# Mutating a minibinder against a HigB family toxin

The target is a type II toxin-antitoxin system HigB family toxin from a Poribacteria bacterium.

Target sequence: MQITSPQKLKDFAQRHPNSKPGLERWRELMAQANFNSIVAVREVFPHADLAKKNVPTPPGQPAREMTYTVFNIGGNKARLVTIIHYERQQVIIYKVFTHAEYEAWLKRRR

Starting binder sequence: NNLSPAELRSRVEELVKERRFEDLIEFAARVAREDTTGKARDTVFEALVKAIETVDDDALVQAAYAAMFIP

This is the structural model for those sequences.
Amino acid sequence: MQITSPQKLKDFAQRHPNSKPGLERWRELMAQANFNSIVAVREVFPHADLAKKNVPTPPGQPAREMTYTVFNIGGNKARLVTIIHYERQQVIIYKVFTHAEYEAWLKRRR
Amino acid sequence: NNLSPAELRSRVEELVKERRFEDLIEFAARVAREDTTGKARDTVFEALVKAIETVDDDALVQAAYAAMFIP
């Protein structure tokens, strides 16, 4: 899959060096893969999780949810929040969090 | 749709900068409906990805997601 914003991994690893091996392994596996669904993702990353958020909709349009795909890096060294466009085979890195930052982000604007 | 790639990128950037997120979603939907080659959709998608890369703003990301995944 094509990875967008890989510099965010390098920036986080610089601040949190113990996350670097796990982030590099994630990048290698993701780049080689052609996942078509969360089921396929979970065959390689069994602890991959889905985080749901509401999206703005135009007036008169039904409410919509968005889905982040969240990876647990190195047994809690990092939480990697992504947007996966399966049809385009593209993974967009949104944020890389510590465990505490991720929990705070989840609680924001439910 | 007669917008050039540069005009498509500029329109996305303008709507993002002005925080006109409902208009952004409607614009992407119009482009997707009118695009016969896929090139206009690809240009809008790439502009949305670039917008996500450059900001730390959950509301923008939620709007860009909605624009990327037109039902």

All structures and all gains or losses in binding described here were predicted by computer, and none was checked by experiment.

## Round 1: F45→V

The binder's F45, on helix 3, rested against the target's H85, R88 and Q90. With valine there, the design scored level with its parent, the starting binder, and was not kept. V45 retained only the R88 contact, suggesting that a smaller nonpolar group could suffice.

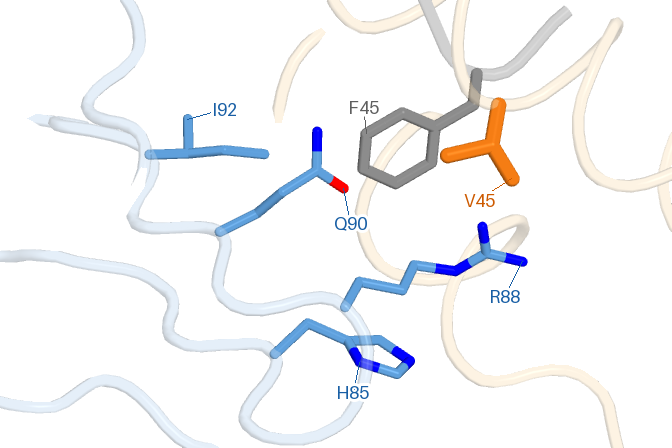
F45→V, with the old side chain gray, the new one orange, and target H85, R88, Q90 and I92 blue. Each close-up shows one of several predicted models, with close polar atoms joined by dashes; some don't hold up in repeat predictions, and the text doesn't count them.

## Round 2: P71→K

Lysine replaced P71, the binder's last residue, which lay in a loop with no lasting target contact. The mutant scored about the same as the parent, which stayed. K71 found no stable partner either, probably explaining the indifference.

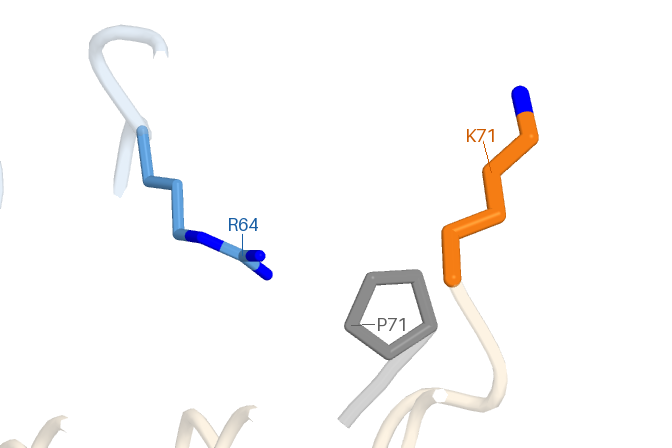
P71→K, shown with target R64.

## Round 3: D42→L

D42, on helix 3, formed a salt bridge with the target's R88. Mutation to leucine produced a near tie, and the parent was retained. L42 leaned against R88, while the binder's M68 gained contact with target I83. Nonpolar packing may have offset the lost charge pair.

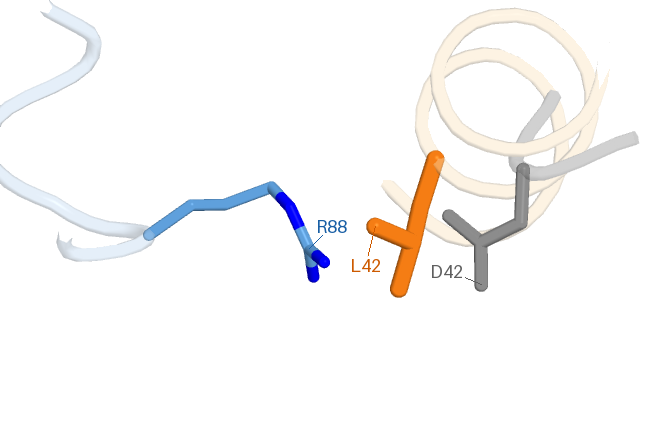
D42→L beside target R88.

## Round 4: V49→N

V49, on helix 3, sat against T4 in a target strand and was mutated to asparagine. This scored far below the parent. N49 only grazed target T4 and S5, and the binder's F45, E53 and Q62 each lost a contact. A polar amide seemed a poor substitute for valine's compact nonpolar surface.

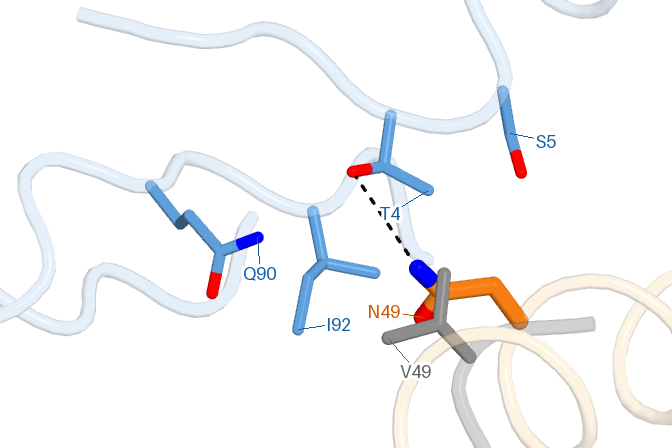
V49→N among target T4, S5, Q90 and I92.

## Round 5: D58→F

On helix 4, D58 hydrogen-bonded to the target's Y94 and W105 and formed a salt bridge with its R108. The phenylalanine mutant scored far below the parent. It could not be placed reliably on the target, so its contacts were unknown. A bulky, uncharged ring presumably could not replace aspartate's polar interactions.

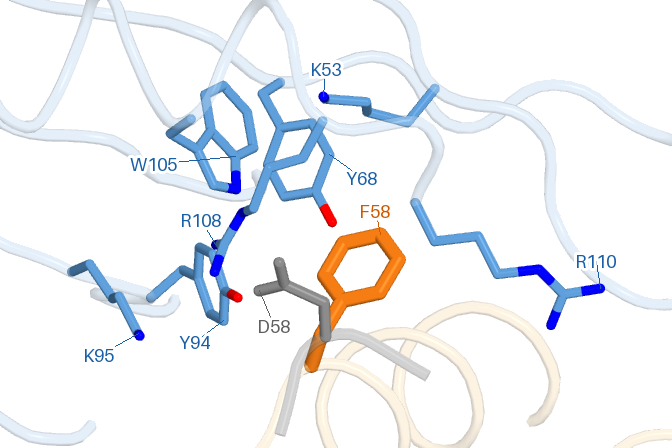
D58→F with nearby target residues, including Y94, K95, W105 and R108.

## Round 6: V49→H

Histidine was next to replace V49, the binder's contact with target T4. The result scored far below the parent, although H49 hydrogen-bonded to target T4 and Q90 and pressed against Q90 and I92. Those contacts did not explain the drop; perhaps accommodating a larger polar ring cost more than the bonds returned.

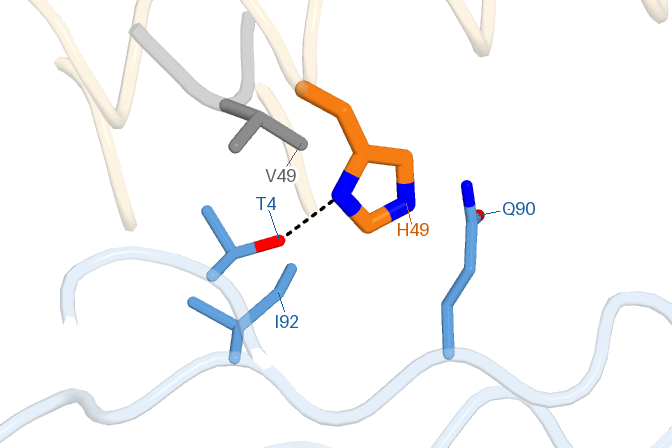
V49→H with target T4, Q90 and I92.

## Round 7: I52→M

I52, on helix 3, only brushed the target's K8, I83, I92 and Y94. With methionine, the design scored above the parent and took its place. M52 settled against target T4 and I92, and the binder's M68 gained target I83 while its E53 stopped packing against T4. The longer, unbranched side chain probably reached a surface that isoleucine could not.

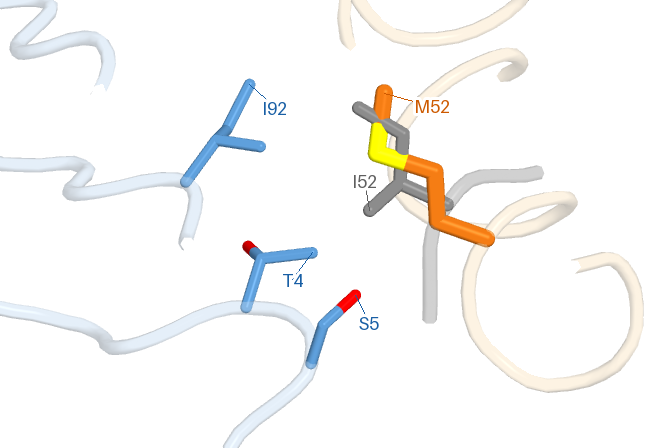
I52→M with target T4, S5 and I92, the old binder overlaid on the new pose.

## Round 8: Q62→N

Q62, on helix 4, lay against the target's M66. Shortened to asparagine, it gave a design that scored far below the parent. N62 still touched M66, but the binder's Y65 lost its packing and backbone hydrogen bond with target T67. The shorter side chain may have disturbed how this helix sat.

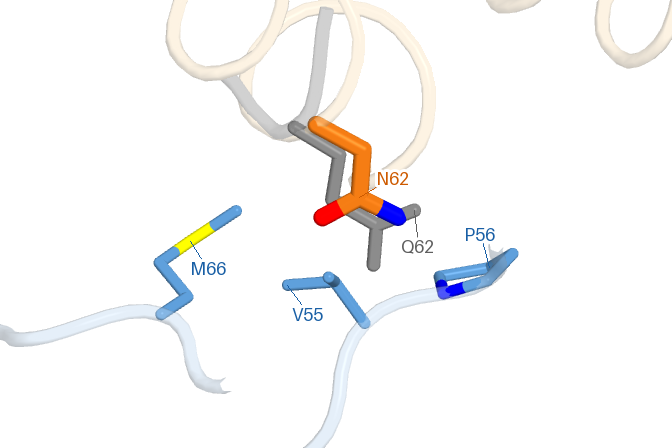
Q62→N near target V55, P56 and M66.

## Round 9: I25→Y

Tyrosine replaced I25, a helix 2 residue that in this parent only skimmed the target's R64. The mutant scored far below the parent. Y25 reached target V55, but the binder's F45, E46 and V49 lost contacts with target H85, R88 and Q90, respectively. The large ring may have gained the target's loop at the expense of helix 3.

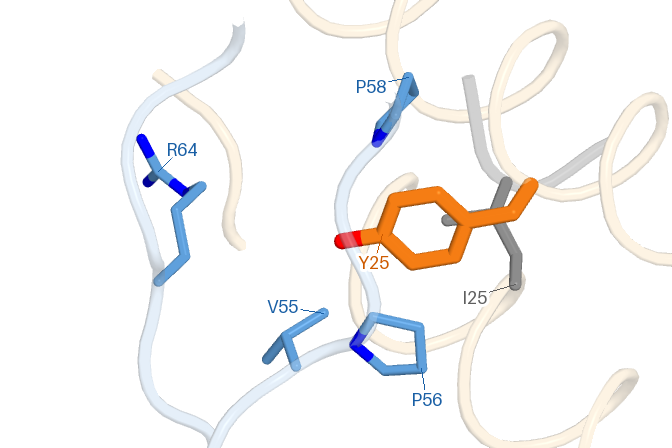
I25→Y with target V55, P56, P58 and R64.

## Round 10: Q62→H

The binder's Q62, still resting on target M66, was mutated to histidine. This scored above the parent and was carried forward alongside M52. H62 also lay against M66, so the contacts offered no clear explanation. Possibly its flat ring covered that surface better than either amide.

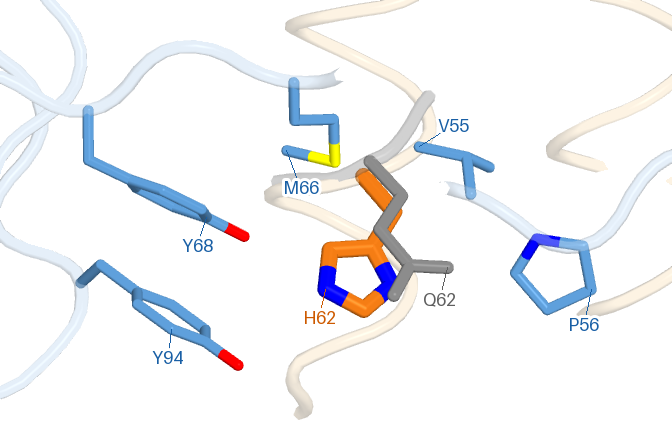
Q62→H among target V55, P56, M66, Y68 and Y94.

## Round 11: M52→L

The binder's M52, which touched target T4 and I92, became leucine. The design scored far below the parent. L52 kept T4 but lost I92, and the binder's E46 lost target R88. Since both side chains are hydrophobic, shape and reach were the likely difference.

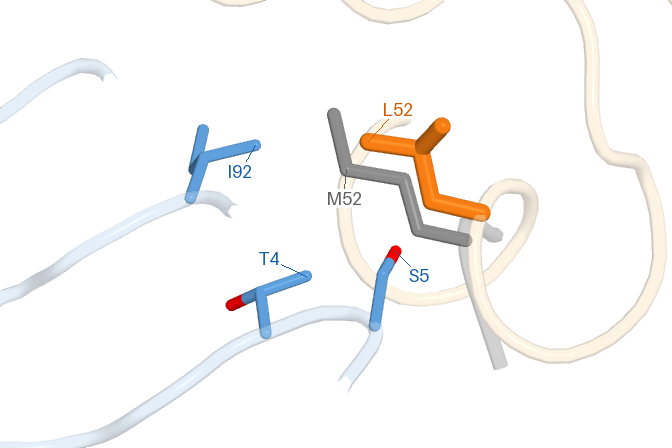
M52→L beside target T4, S5 and I92.

## Round 12: I25→Q

In this parent, I25 on helix 2 had no consistent target partner. The glutamine mutant scored above the parent and succeeded it. Q25 lay along the target's R64 and hydrogen-bonded to it, which isoleucine's side chain cannot do.

The binder also shifted: its E22 hydrogen-bonded to target Q61, its D57 met target Y94 and K95, and its R33 no longer sat near the like-charged R64. Some helix 3 packing was lost, but the new bonds and reduced repulsion plausibly outweighed that.

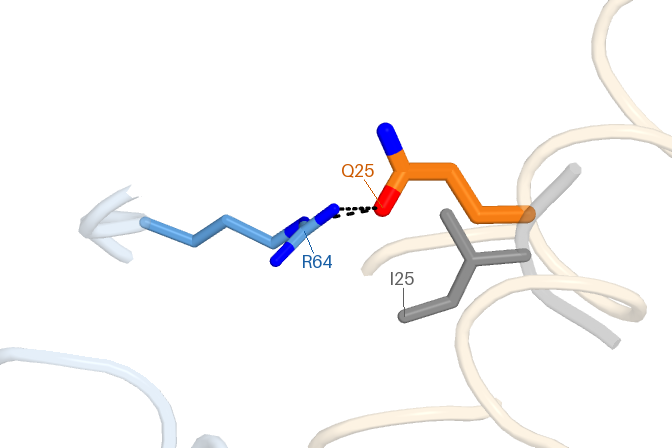
I25→Q with target R64, the old binder overlaid on the new pose.

## Round 13: V49→L

The binder's V49 now touched target T4 and Q90. Leucine in its place scored far below the parent. L49 kept both partners and added target I92, but the binder moved, losing the E22 bond to target Q61 and Q25's packing against target R64. Even a nonpolar residue apparently had to be small here.

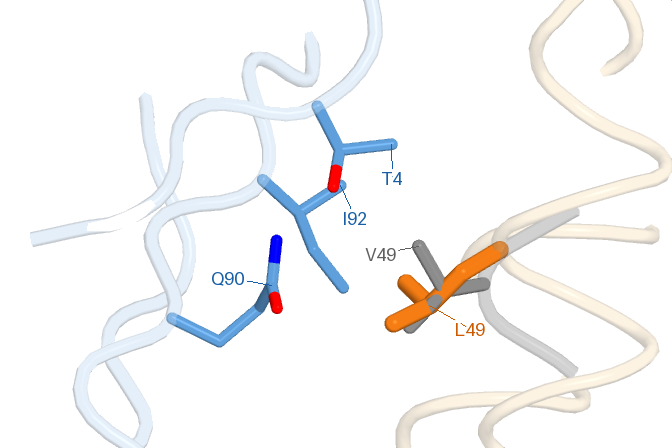
V49→L with target T4, Q90 and I92.

## Round 14: R41→K

R41, on helix 3, made only glancing contact with the target's R88. The lysine mutant scored far below the parent. K41 touched R88 just as lightly, so local contacts did not account for the loss. The cause may have been an accompanying shift that broke the hydrogen bonds from binder E22 and Q25 to target Q61 and R64.

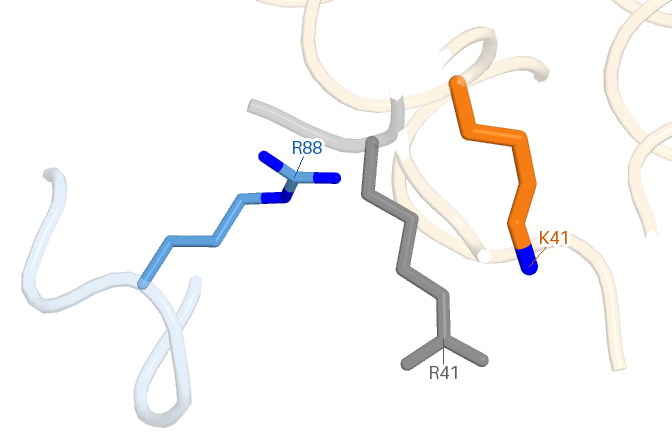
R41→K near target R88.

## Round 15: F69→M

Methionine replaced F69, on helix 4, which by now had no persistent target contact. The design scored below the parent. M69 had no regular partner either, but the binder repositioned, gaining helix 3 contacts while E22 lost its bond to target Q61 and D57 its packing against target Y94 and K95. The effect was probably indirect.

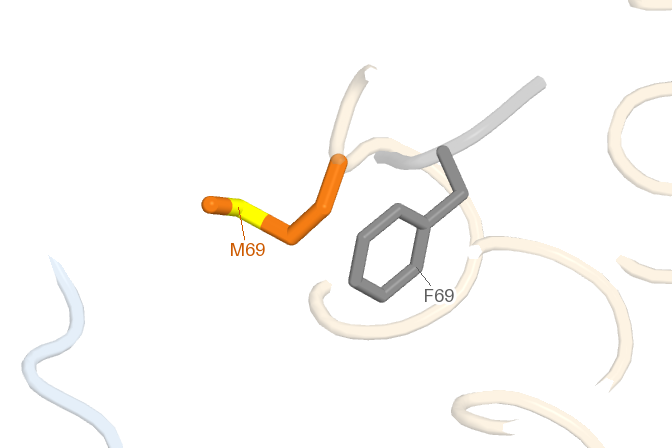
F69→M, with no target residue close enough to draw.

## Round 16: M52→W

The binder's M52, now resting on target I92, was mutated to tryptophan. This scored far below the parent. W52 lay against target K8 and Y94 instead, and the displaced binder lost its E22 and Q25 hydrogen bonds. The double ring was likely too bulky for methionine's place.

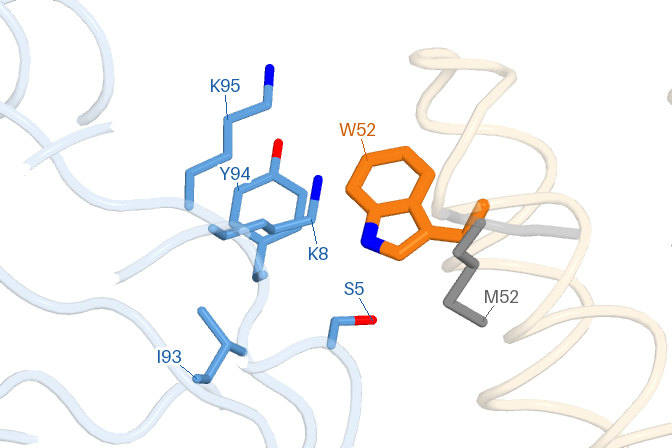
M52→W with target S5, K8, I93, Y94 and K95, the old binder overlaid on the new pose.

## Round 17: M52→I

This mutation returned M52, the binder's contact with target I92, to the original isoleucine. It scored far below the parent. I52 again only grazed target K8, I83, I92 and Y94, and the binder shifted and lost the E22 and Q25 bonds. Methionine's reach appeared to matter in this background too.

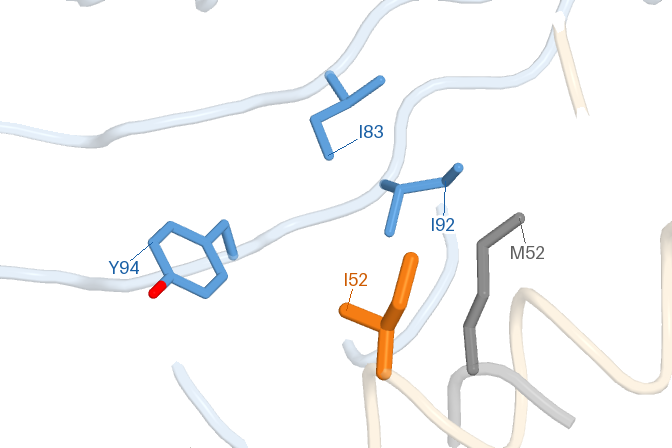
M52→I among target I83, I92 and Y94.

## Round 18: F45→N

The binder's F45 still covered target H85, R88 and Q90. With asparagine, the design scored far below the parent. N45 kept only R88, the binder moved, and its V49 lost target Q90. Valine had been tolerated with the same lone contact, which pointed to polarity as the problem, although the two mutations had different parents.

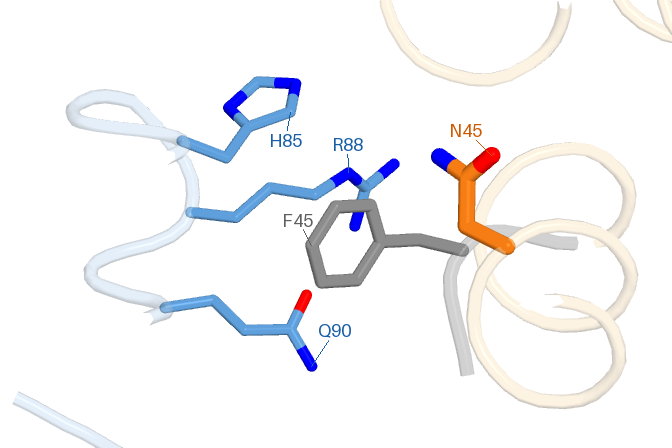
F45→N beside target H85, R88 and Q90.

## Round 19: M52→V

Valine replaced the binder's M52, which lay against target I92. The mutant scored far below the parent. V52 scarcely reached I92, and the binder shifted, again losing the E22 and Q25 bonds. Valine was probably too short.

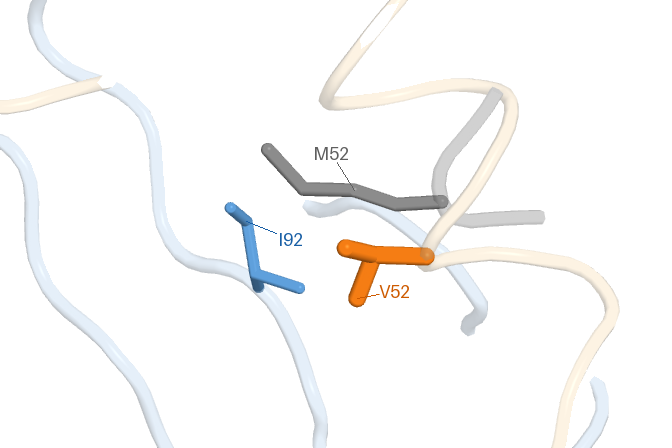
M52→V with target I92.

## The final design and what the predictions favor

The best design came from round 12. It combined I52→M, Q62→H and I25→Q, and scored far above the starting binder, with a confidently predicted interface.

Final binder sequence: NNLSPAELRSRVEELVKERRFEDLQEFAARVAREDTTGKARDTVFEALVKAMETVDDDALVHAAYAAMFIP

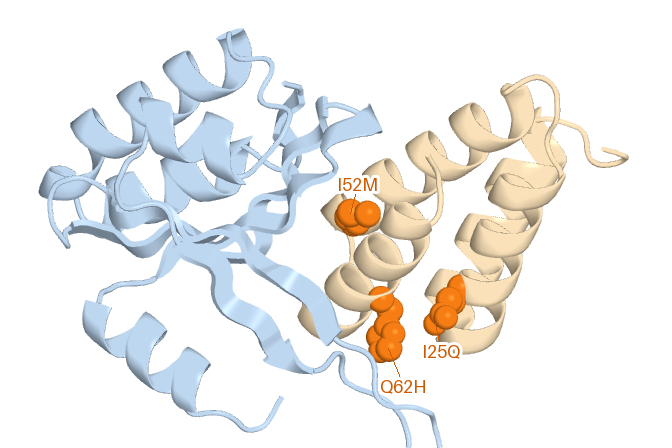
The whole final complex, with the target pale blue, the binder pale orange, and the side chains changed by I25→Q, I52→M and Q62→H as orange spheres.

On binder helix 3, the predictions favor nonpolar side chains of the right shape. Position 52 wants long, flexible methionine against target I92, and position 49 wants compact valine against target T4 and Q90. Position 45 suits a hydrophobic group near target H85, R88 and Q90, while the neighboring D42 salt bridge was replaceable in the starting design.

On helices 2 and 4, the predictions favor polar groups that can both pack and hydrogen-bond. In the final model, binder Q25 and E22 bonded to target R64 and Q61, and binder H62 met target V55 and the backbone of P56. Binder D57 paired with target K95, binder V61 and Y65 covered target V55, and the backbone near the binder's end bonded to target H85 and R88.

The changes to avoid, according to the predictions, are larger or polar residues at 49, branched or bulky ones at 52, asparagine at 45 or 62, and large aromatic rings at 25 or 58. R41 and F69 are also best retained, since replacing either weakened predicted binding despite their having little or no direct contact with the target.